# Designing a minibinder against a Petsuvirus glutaredoxin

The target is a glutaredoxin protein from an unclassified Petsuvirus.

Target sequence: MKVVIYGKPNCPWCDRAKNLVKDVEGIEHEYIDITQVGIDGPKLSEICGEEVRTVPQILVDGKYNPHGFQGLIPVVAKHKASLPQKEA

Starting binder sequence: GKKEEEFDDFDFDGDADGLSEDEVEEIMAMFAEGVVELAENKNPEGARVVIEMLEEFYYFVAEENGGQSEEVKKLRKRIKKLKKLLKKL

The predicted pose of the binder on its target:
Amino acid sequence: MKVVIYGKPNCPWCDRAKNLVKDVEGIEHEYIDITQVGIDGPKLSEICGEEVRTVPQILVDGKYNPHGFQGLIPVVAKHKASLPQKEA
Amino acid sequence: GKKEEEFDDFDFDGDADGLSEDEVEEIMAMFAEGVVELAENKNPEGARVVIEMLEEFYYFVAEENGGQSEEVKKLRKRIKKLKKLLKKL
Repeated sequence: MKVVIYGKPNCPWCDRAKNLVKDVEGIEHEYIDITQVGIDGPKLSEICGEEVRTVPQILVDGKYNPHGFQGLIPVVAKHKASLPQKEA
Repeated sequence: GKKEEEFDDFDFDGDADGLSEDEVEEIMAMFAEGVVELAENKNPEGARVVIEMLEEFYYFVAEENGGQSEEVKKLRKRIKKLKKLLKKL
């Protein structure tokens, strides 16, 4: 499962989203600082496929996942529940 | 100019204020389904993780709503029910 998080500096919810997926087996994550790459509100809305006005914004396997950090929690929980006996 | 740096006006502390009752229920349903699946598959560690994450979500909703609203009490009851299900395992 790949999780892309669009965030910015000084954003506690962005930090929480990043930490939620950072040490989870089977989750690859990418964190994009929108202030560094020049993504503004209209561009972020285009990326998400709907109008958005907040960070973090999250894509799961390329699909928009609404509700920011809080909406990511059940996704990560379901992923952990579906993990096999994960023996590397 | 018009460089539009309006993302600083994001409602970081007001997520509960920005969520409708339907959105809260949707998130709660996903949590509950996950816990039940984990309990049925005898995976109490996974279920504990889900419950901890749900309690964090509940805490933020409770802080925004004063901790005594009917919605907060519903959330607390659902969490207790899920925890009891977990203890059976």

All structures and effects on binding described here are computed predictions, not laboratory measurements.

## 1. F10→V + F57→V

The binder mutations F10→V + F57→V are predicted to be damaging. In the starting design, loop residue F10 rests against target R53 and T54, while F57 in helix 2 meets target Q70. Valine is hydrophobic but lacks the reach and flat face of an aromatic ring, and the variant has no reliable bound position. Either mutation could be responsible, and neither is kept.

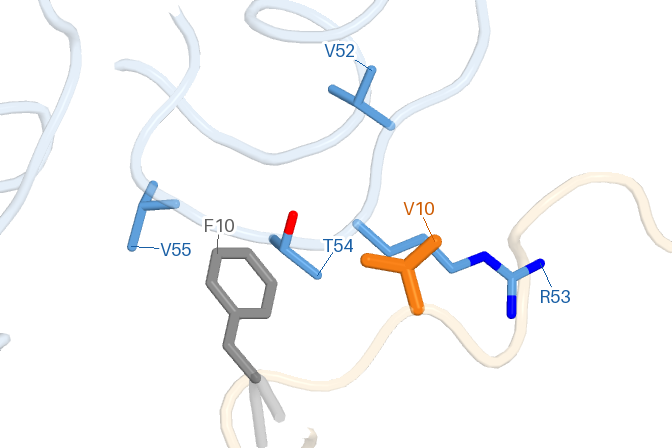
F10→V near target R53 and T54, with the old side chain in gray, the new one in orange and target residues in blue. In every panel, a dashed line is a polar contact in that particular model; the text follows the consensus of the predictions, so the two can differ.

## 2. F12→I + F31→N + M53→Q

With F12→I + F31→N + M53→Q, the modelled interaction gets weaker. Originally, binder F12 touches target W13 and V55, F31 in helix 1 covers target I73 and P74, and M53 in helix 2 lies among target L20, I73, V76 and A77. Polar amides probably suit this greasy surface around I73 poorly, although the new contacts are uncertain and the mutations cannot be judged separately.

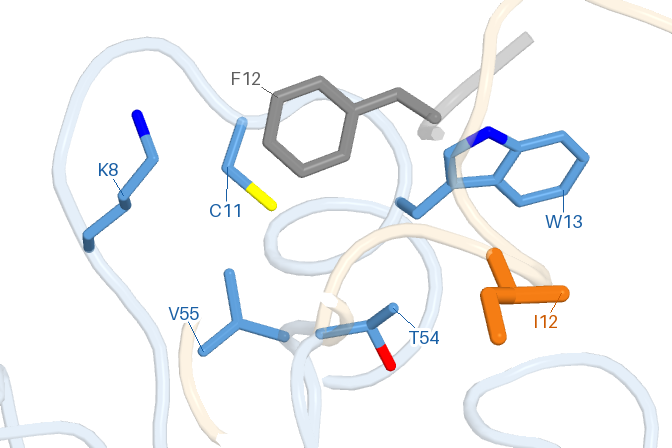
F12→I beside target C11, W13 and V55.

## 3. F31→W + E56→W

The predicted effect of F31→W + E56→W is negative. One tryptophan enlarges the ring facing target I73 and P74, and the other replaces a helix 2 glutamate with no lasting target contact. Either indole might crowd the interface, but no dependable complex emerges to confirm this.

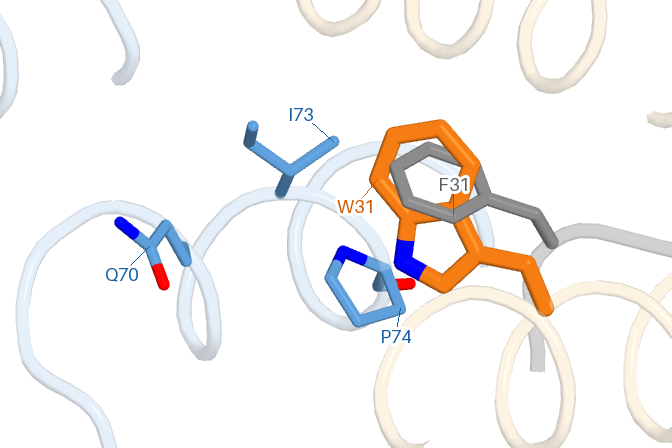
F31→W beside target Q70, I73 and P74.

## 4. E5→A

E5→A is predicted to be tolerated. Neither residue holds a contact with the target from this site in the binder's N-terminal loop, so the charge appears dispensable. The starting sequence remains the best design so far.

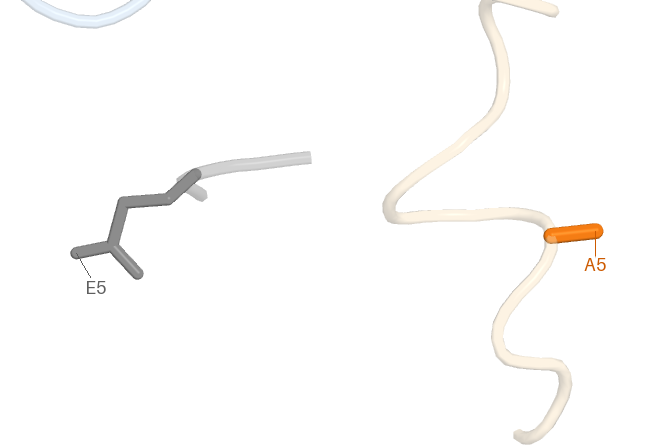
E5→A, with no target residue close enough to show.

## 5. F12→V + E23→N

F12→V + E23→N leaves the modelled interaction about as strong as before. The binder shifts: its residue 12 leaves target W13, keeps V55, and now meets target I34, L44, R53 and T54, with a backbone hydrogen bond to K8. Binder N23 retains the glutamate's contact with target H67 and adds a hydrogen bond.

Binder D13 also pairs its backbone with that of target V55, while binder F10 loses target T54. The rearrangement brings no net gain and is not carried forward.

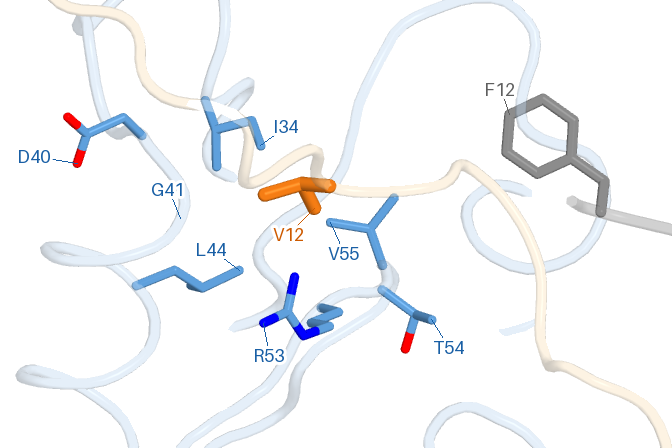
F12→V among target I34, L44, R53, T54 and V55.

## 6. E23→R + E26→F + I27→L

The combination E23→R + E26→F + I27→L is predicted to be damaging. All three sites lie in helix 1 near target H67: E23 leans on it, E26 grazes it, and I27 spans it and target P74. Losing both carboxylates near the histidine, or reshaping the branched side chain, could spoil the fit, but the variant cannot be placed with confidence.

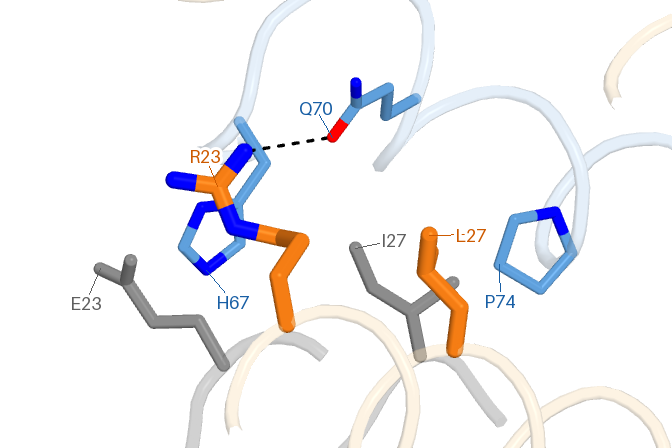
I27→L and E23→R near target H67, Q70 and P74.

## 7. E4→R

The predicted effect of E4→R is neutral. Binder E4 sits in the N-terminal loop without a consistent partner, which may explain why reversing its charge matters little. The variant's bound position is uncertain, however, and the mutation is set aside.

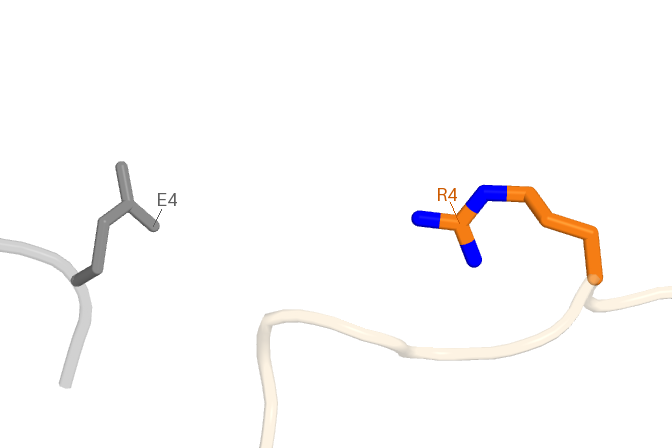
E4→R, with no target residue in range.

## 8. D11→F + D15→Q + E45→R

With D11→F + D15→Q + E45→R, the modelled interaction gets stronger. In the binder loop, D11 only brushes target T54, whereas F11 settles among target K8, I34, D40, G41, L44 and V55. Binder residue 15 trades a glancing contact with target W13 for a hydrogen bond to the backbone of target H67. In helix 2, R45 bonds to the backbone of target A81 and L83, where E45 had no steady partner.

Arginine can donate hydrogen bonds to carbonyls exposed at a helix end, which glutamate cannot, and phenylalanine can bury nonpolar surface. Any of the three may contribute, offsetting the loss of binder F10's contact with target T54. This becomes the best design so far.

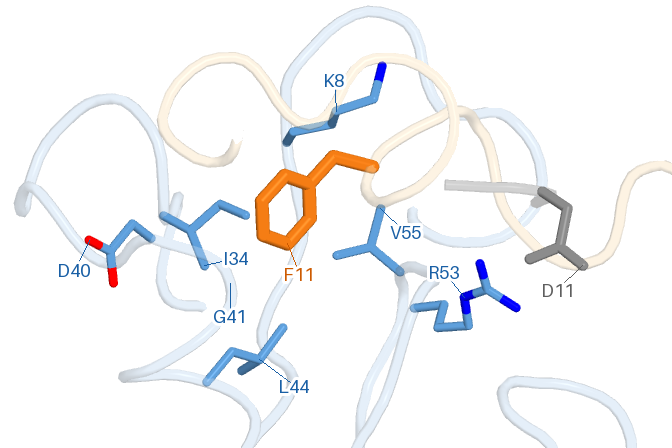
D11→F among target K8, I34, D40, G41, L44 and V55.

## 9. E26→S + F31→M + G46→L

E26→S + F31→M + G46→L has a negative predicted effect. In the best design so far, binder E26 hydrogen-bonds to target H67, F31 covers target I73 and P74, and G46 lies just within reach of target A81. Serine may be too short, methionine too flexible or leucine too bulky; without a trustworthy pose, these possibilities stay open.

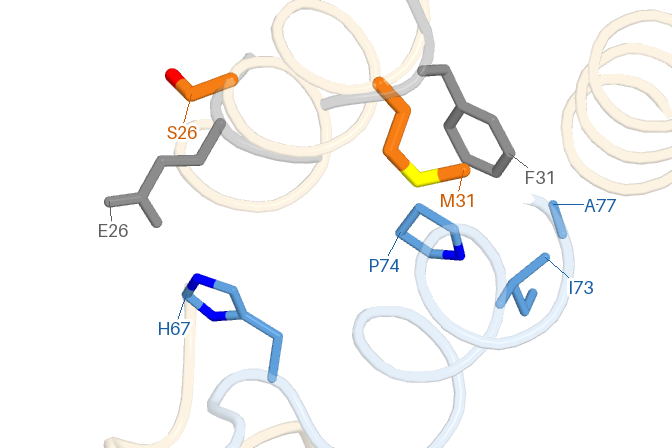
F31→M and E26→S near target H67, I73, P74 and A77.

## 10. M53→Y

M53→Y is predicted to be advantageous. The methionine touches target L20, I73, V76, A77 and K80, while the tyrosine holds steadily to just I73 and A77. Elsewhere, binder E26 and V49 gain packing against target H67 and A81 respectively, and binder F57 and F60 lose it against target I73 and R16.

The contacts alone do not explain the gain, though a broad, rigid ring may sit better on the target helix than a flexible chain. Y53 is carried forward.

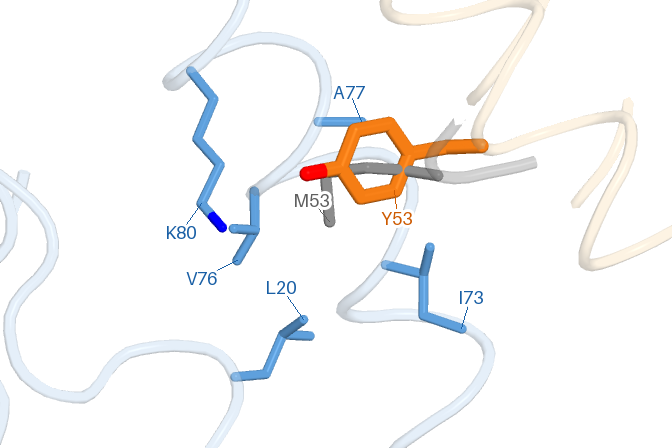
M53→Y facing target L20, I73, V76, A77 and K80.

## 11. E4→P

E4→P is predicted to be tolerated. Neither glutamate nor proline engages the target here. Farther along the loop, binder F11 picks up target D40, G41 and L44, contacts that come and go between models, with no overall benefit. The proline is not retained.

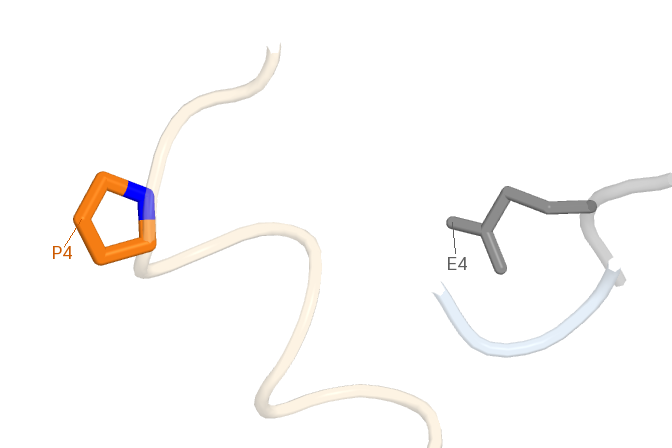
E4→P, with no target residue near enough to draw.

## 12. Y53→T

The modelled interaction gets weaker with Y53→T. Threonine still touches target A77 but no longer reaches I73, suggesting that this position needs a large side chain to cover the hydrophobic face of the target helix. Binder F11 again gains target D40, G41 and L44, without making up the loss. Tyrosine stays.

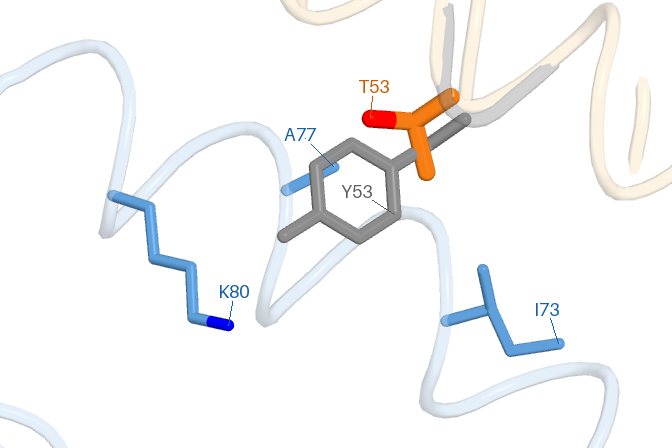
Y53→T facing target I73, A77 and K80.

## 13. K3→N + F57→Q

K3→N + F57→Q is predicted to be severely damaging. Binder K3 has no regular target contact, while F57 lies against target Q70, and after mutation the complex has no well-defined arrangement. Helix 2 may depend on the ring's nonpolar bulk in this particular sequence, although the two mutations are not separated. Both are discarded.

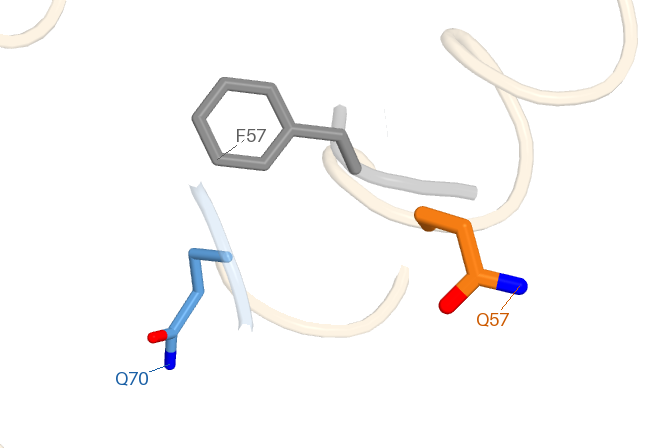
F57→Q beside target Q70.

## 14. D13→Y + E23→L

For D13→Y + E23→L, the predicted effect is negative. Binder D13 skims target C11, P12 and V55, and the tyrosine merely skims W13 instead. Binder L23 touches target H67 as the glutamate does, and binder F11 gains target T54. These modest changes offer no clear explanation, and the pair is dropped.

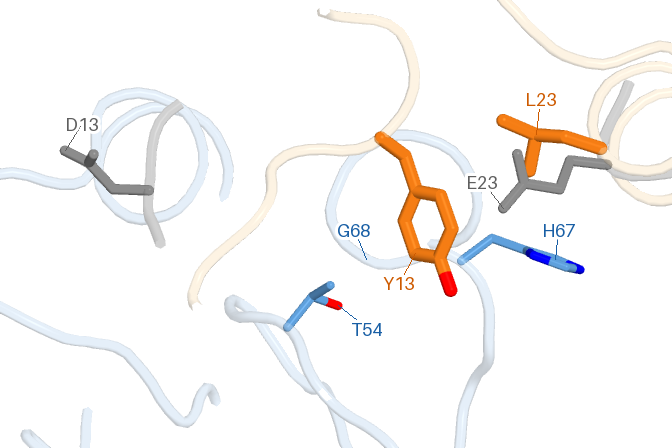
D13→Y and E23→L with target T54, H67 and G68.

## 15. F7→P + E56→M

F7→P + E56→M makes the modelled interaction stronger. Proline gives up the contact between binder F7 and target G41, while M56 reaches target L20 and I73 from a previously unengaged helix 2 position. The binder shifts, so that its F11 gains target D40, G41 and L44, and its L38 and V50 part from target A81 and A77 respectively.

Methionine suits this aliphatic patch better than a carboxylate, making it a plausible source of the gain, though proline may also help by restricting the loop. Both mutations join the best design so far.

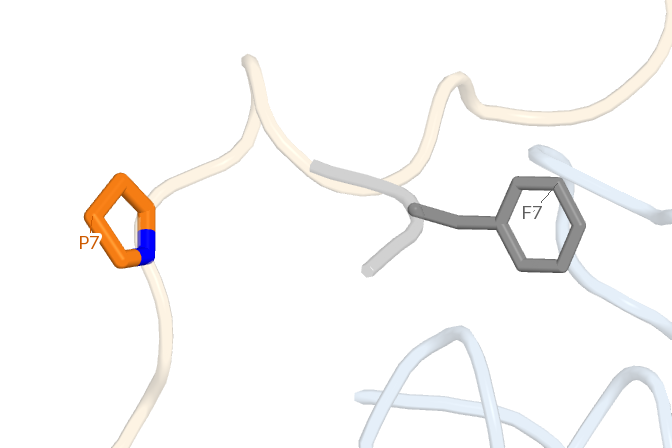
F7→P, with no target residue close enough to appear.

## 16. E33→D

With E33→D, the modelled interaction is essentially unchanged. The helix 1 glutamate hardly meets target K78, whereas aspartate forms a salt bridge with it. The cost of taking water from both charges may cancel their attraction. E33 is retained.

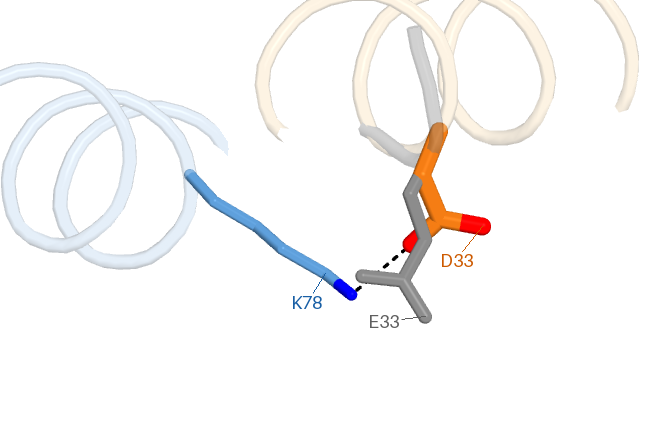
E33→D beside target K78.

## 17. E6→D + L19→E + R45→M

E6→D + L19→E + R45→M is predicted to be tolerated. Binder residue 6 remains unengaged, E19 keeps the leucine's contact with target Q70 and adds a hydrogen bond, and M45 rests on target Q85 as the arginine does.

Binder E64 gains a hydrogen bond to target W13, but the loop lets go of target L44, C11 and the V55 backbone, held by binder F11, D13 and F12 respectively. Gains and losses seem to balance, and the mutations are not adopted.

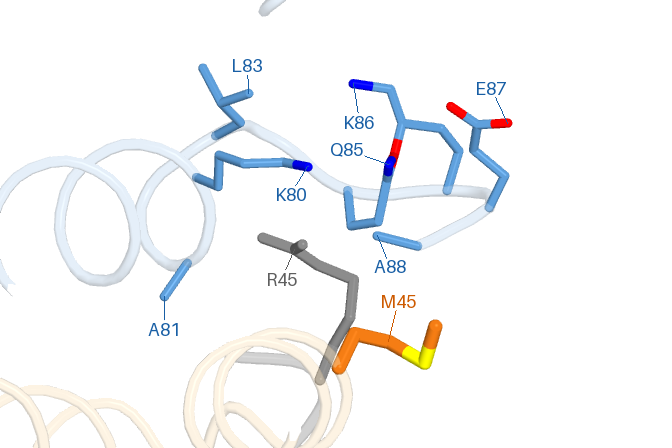
R45→M near target A81, L83 and Q85.

## 18. K3→N + F57→Q

Made in the binder that carries P7 and M56, K3→N + F57→Q has a positive predicted effect. N3 loses the lysine's faint contact with target D40. Where F57 lies against target Q70 and I73, Q57 keeps I73 and hydrogen-bonds to Q70. Binder F60 adds a backbone hydrogen bond to target Q70, while binder F10 leaves target G41.

The same pair is predicted to be severely damaging in design 13, which differs only by lacking F7→P + E56→M. Perhaps M56 now supplies the hydrophobic anchoring, freeing its neighbour to act as a polar partner in the shifted pose. Both mutations are kept.

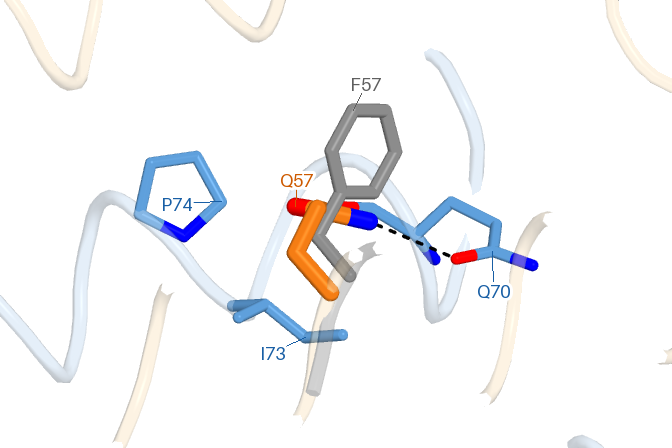
F57→Q with target Q70, I73 and P74.

## The resulting binder

Design 18 is the best overall, with a modelled interaction far stronger than at the start and a confidently predicted interface. It carries K3→N + F7→P + D11→F + D15→Q + E45→R + M53→Y + E56→M + F57→Q.

Final sequence: GKNEEEPDDFFFDGQADGLSEDEVEEIMAMFAEGVVELAENKNPRGARVVIEYLEMQYYFVAEENGGQSEEVKKLRKRIKKLKKLLKKL

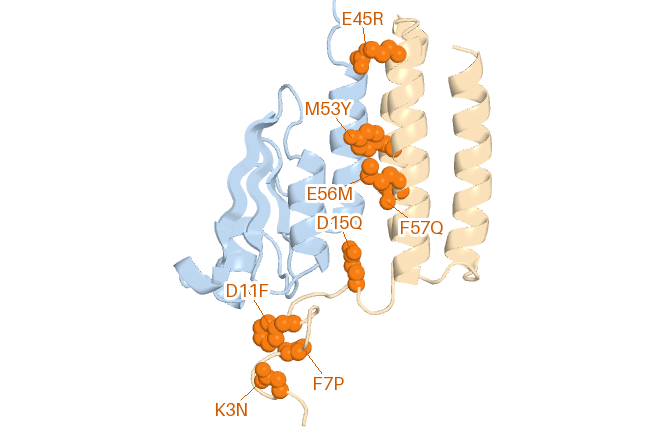
The final complex, with the target in pale blue, the binder in pale orange and side chains that differ from the start as orange spheres.

## What the target wants from a binder

The predictions favor hydrophobic cover for target L20 and the helix face bearing I73, P74, V76 and A77. Binder I27, M30 and F31 surround target P74, M56 spans target L20 and I73, and Y53 lies along the helix, hydrogen-bonding to target K80 in the final model. Position 53 gives the clearest evidence: its large aromatic side chain is favored over both methionine and threonine. Every design replacing F31 fares worse, though always alongside other mutations.

Around this core, the models favor polar partners: binder E26 for target H67, Q57 and E64 for target Q70, E63 for target R16, and N43 and R45 for the backbone around target A81. Methionine at binder position 45 is tolerated in one combination. Binder F60 adds a ring against target W13, R16 and F69, and binder F12 pairs its backbone with target V55. The packing of binder F11 is intermittent and absent from the final interface.

The predictions argue against shrinking binder residue 53, changing positions 23, 26 and 27 together as in design 6, or introducing N3 and Q57 without P7 and M56. They show little to gain at positions 4 and 5, or from a salt bridge to target K78. A polar side chain at 57 appears to pay off only when the hydrophobic contacts beside it are secure.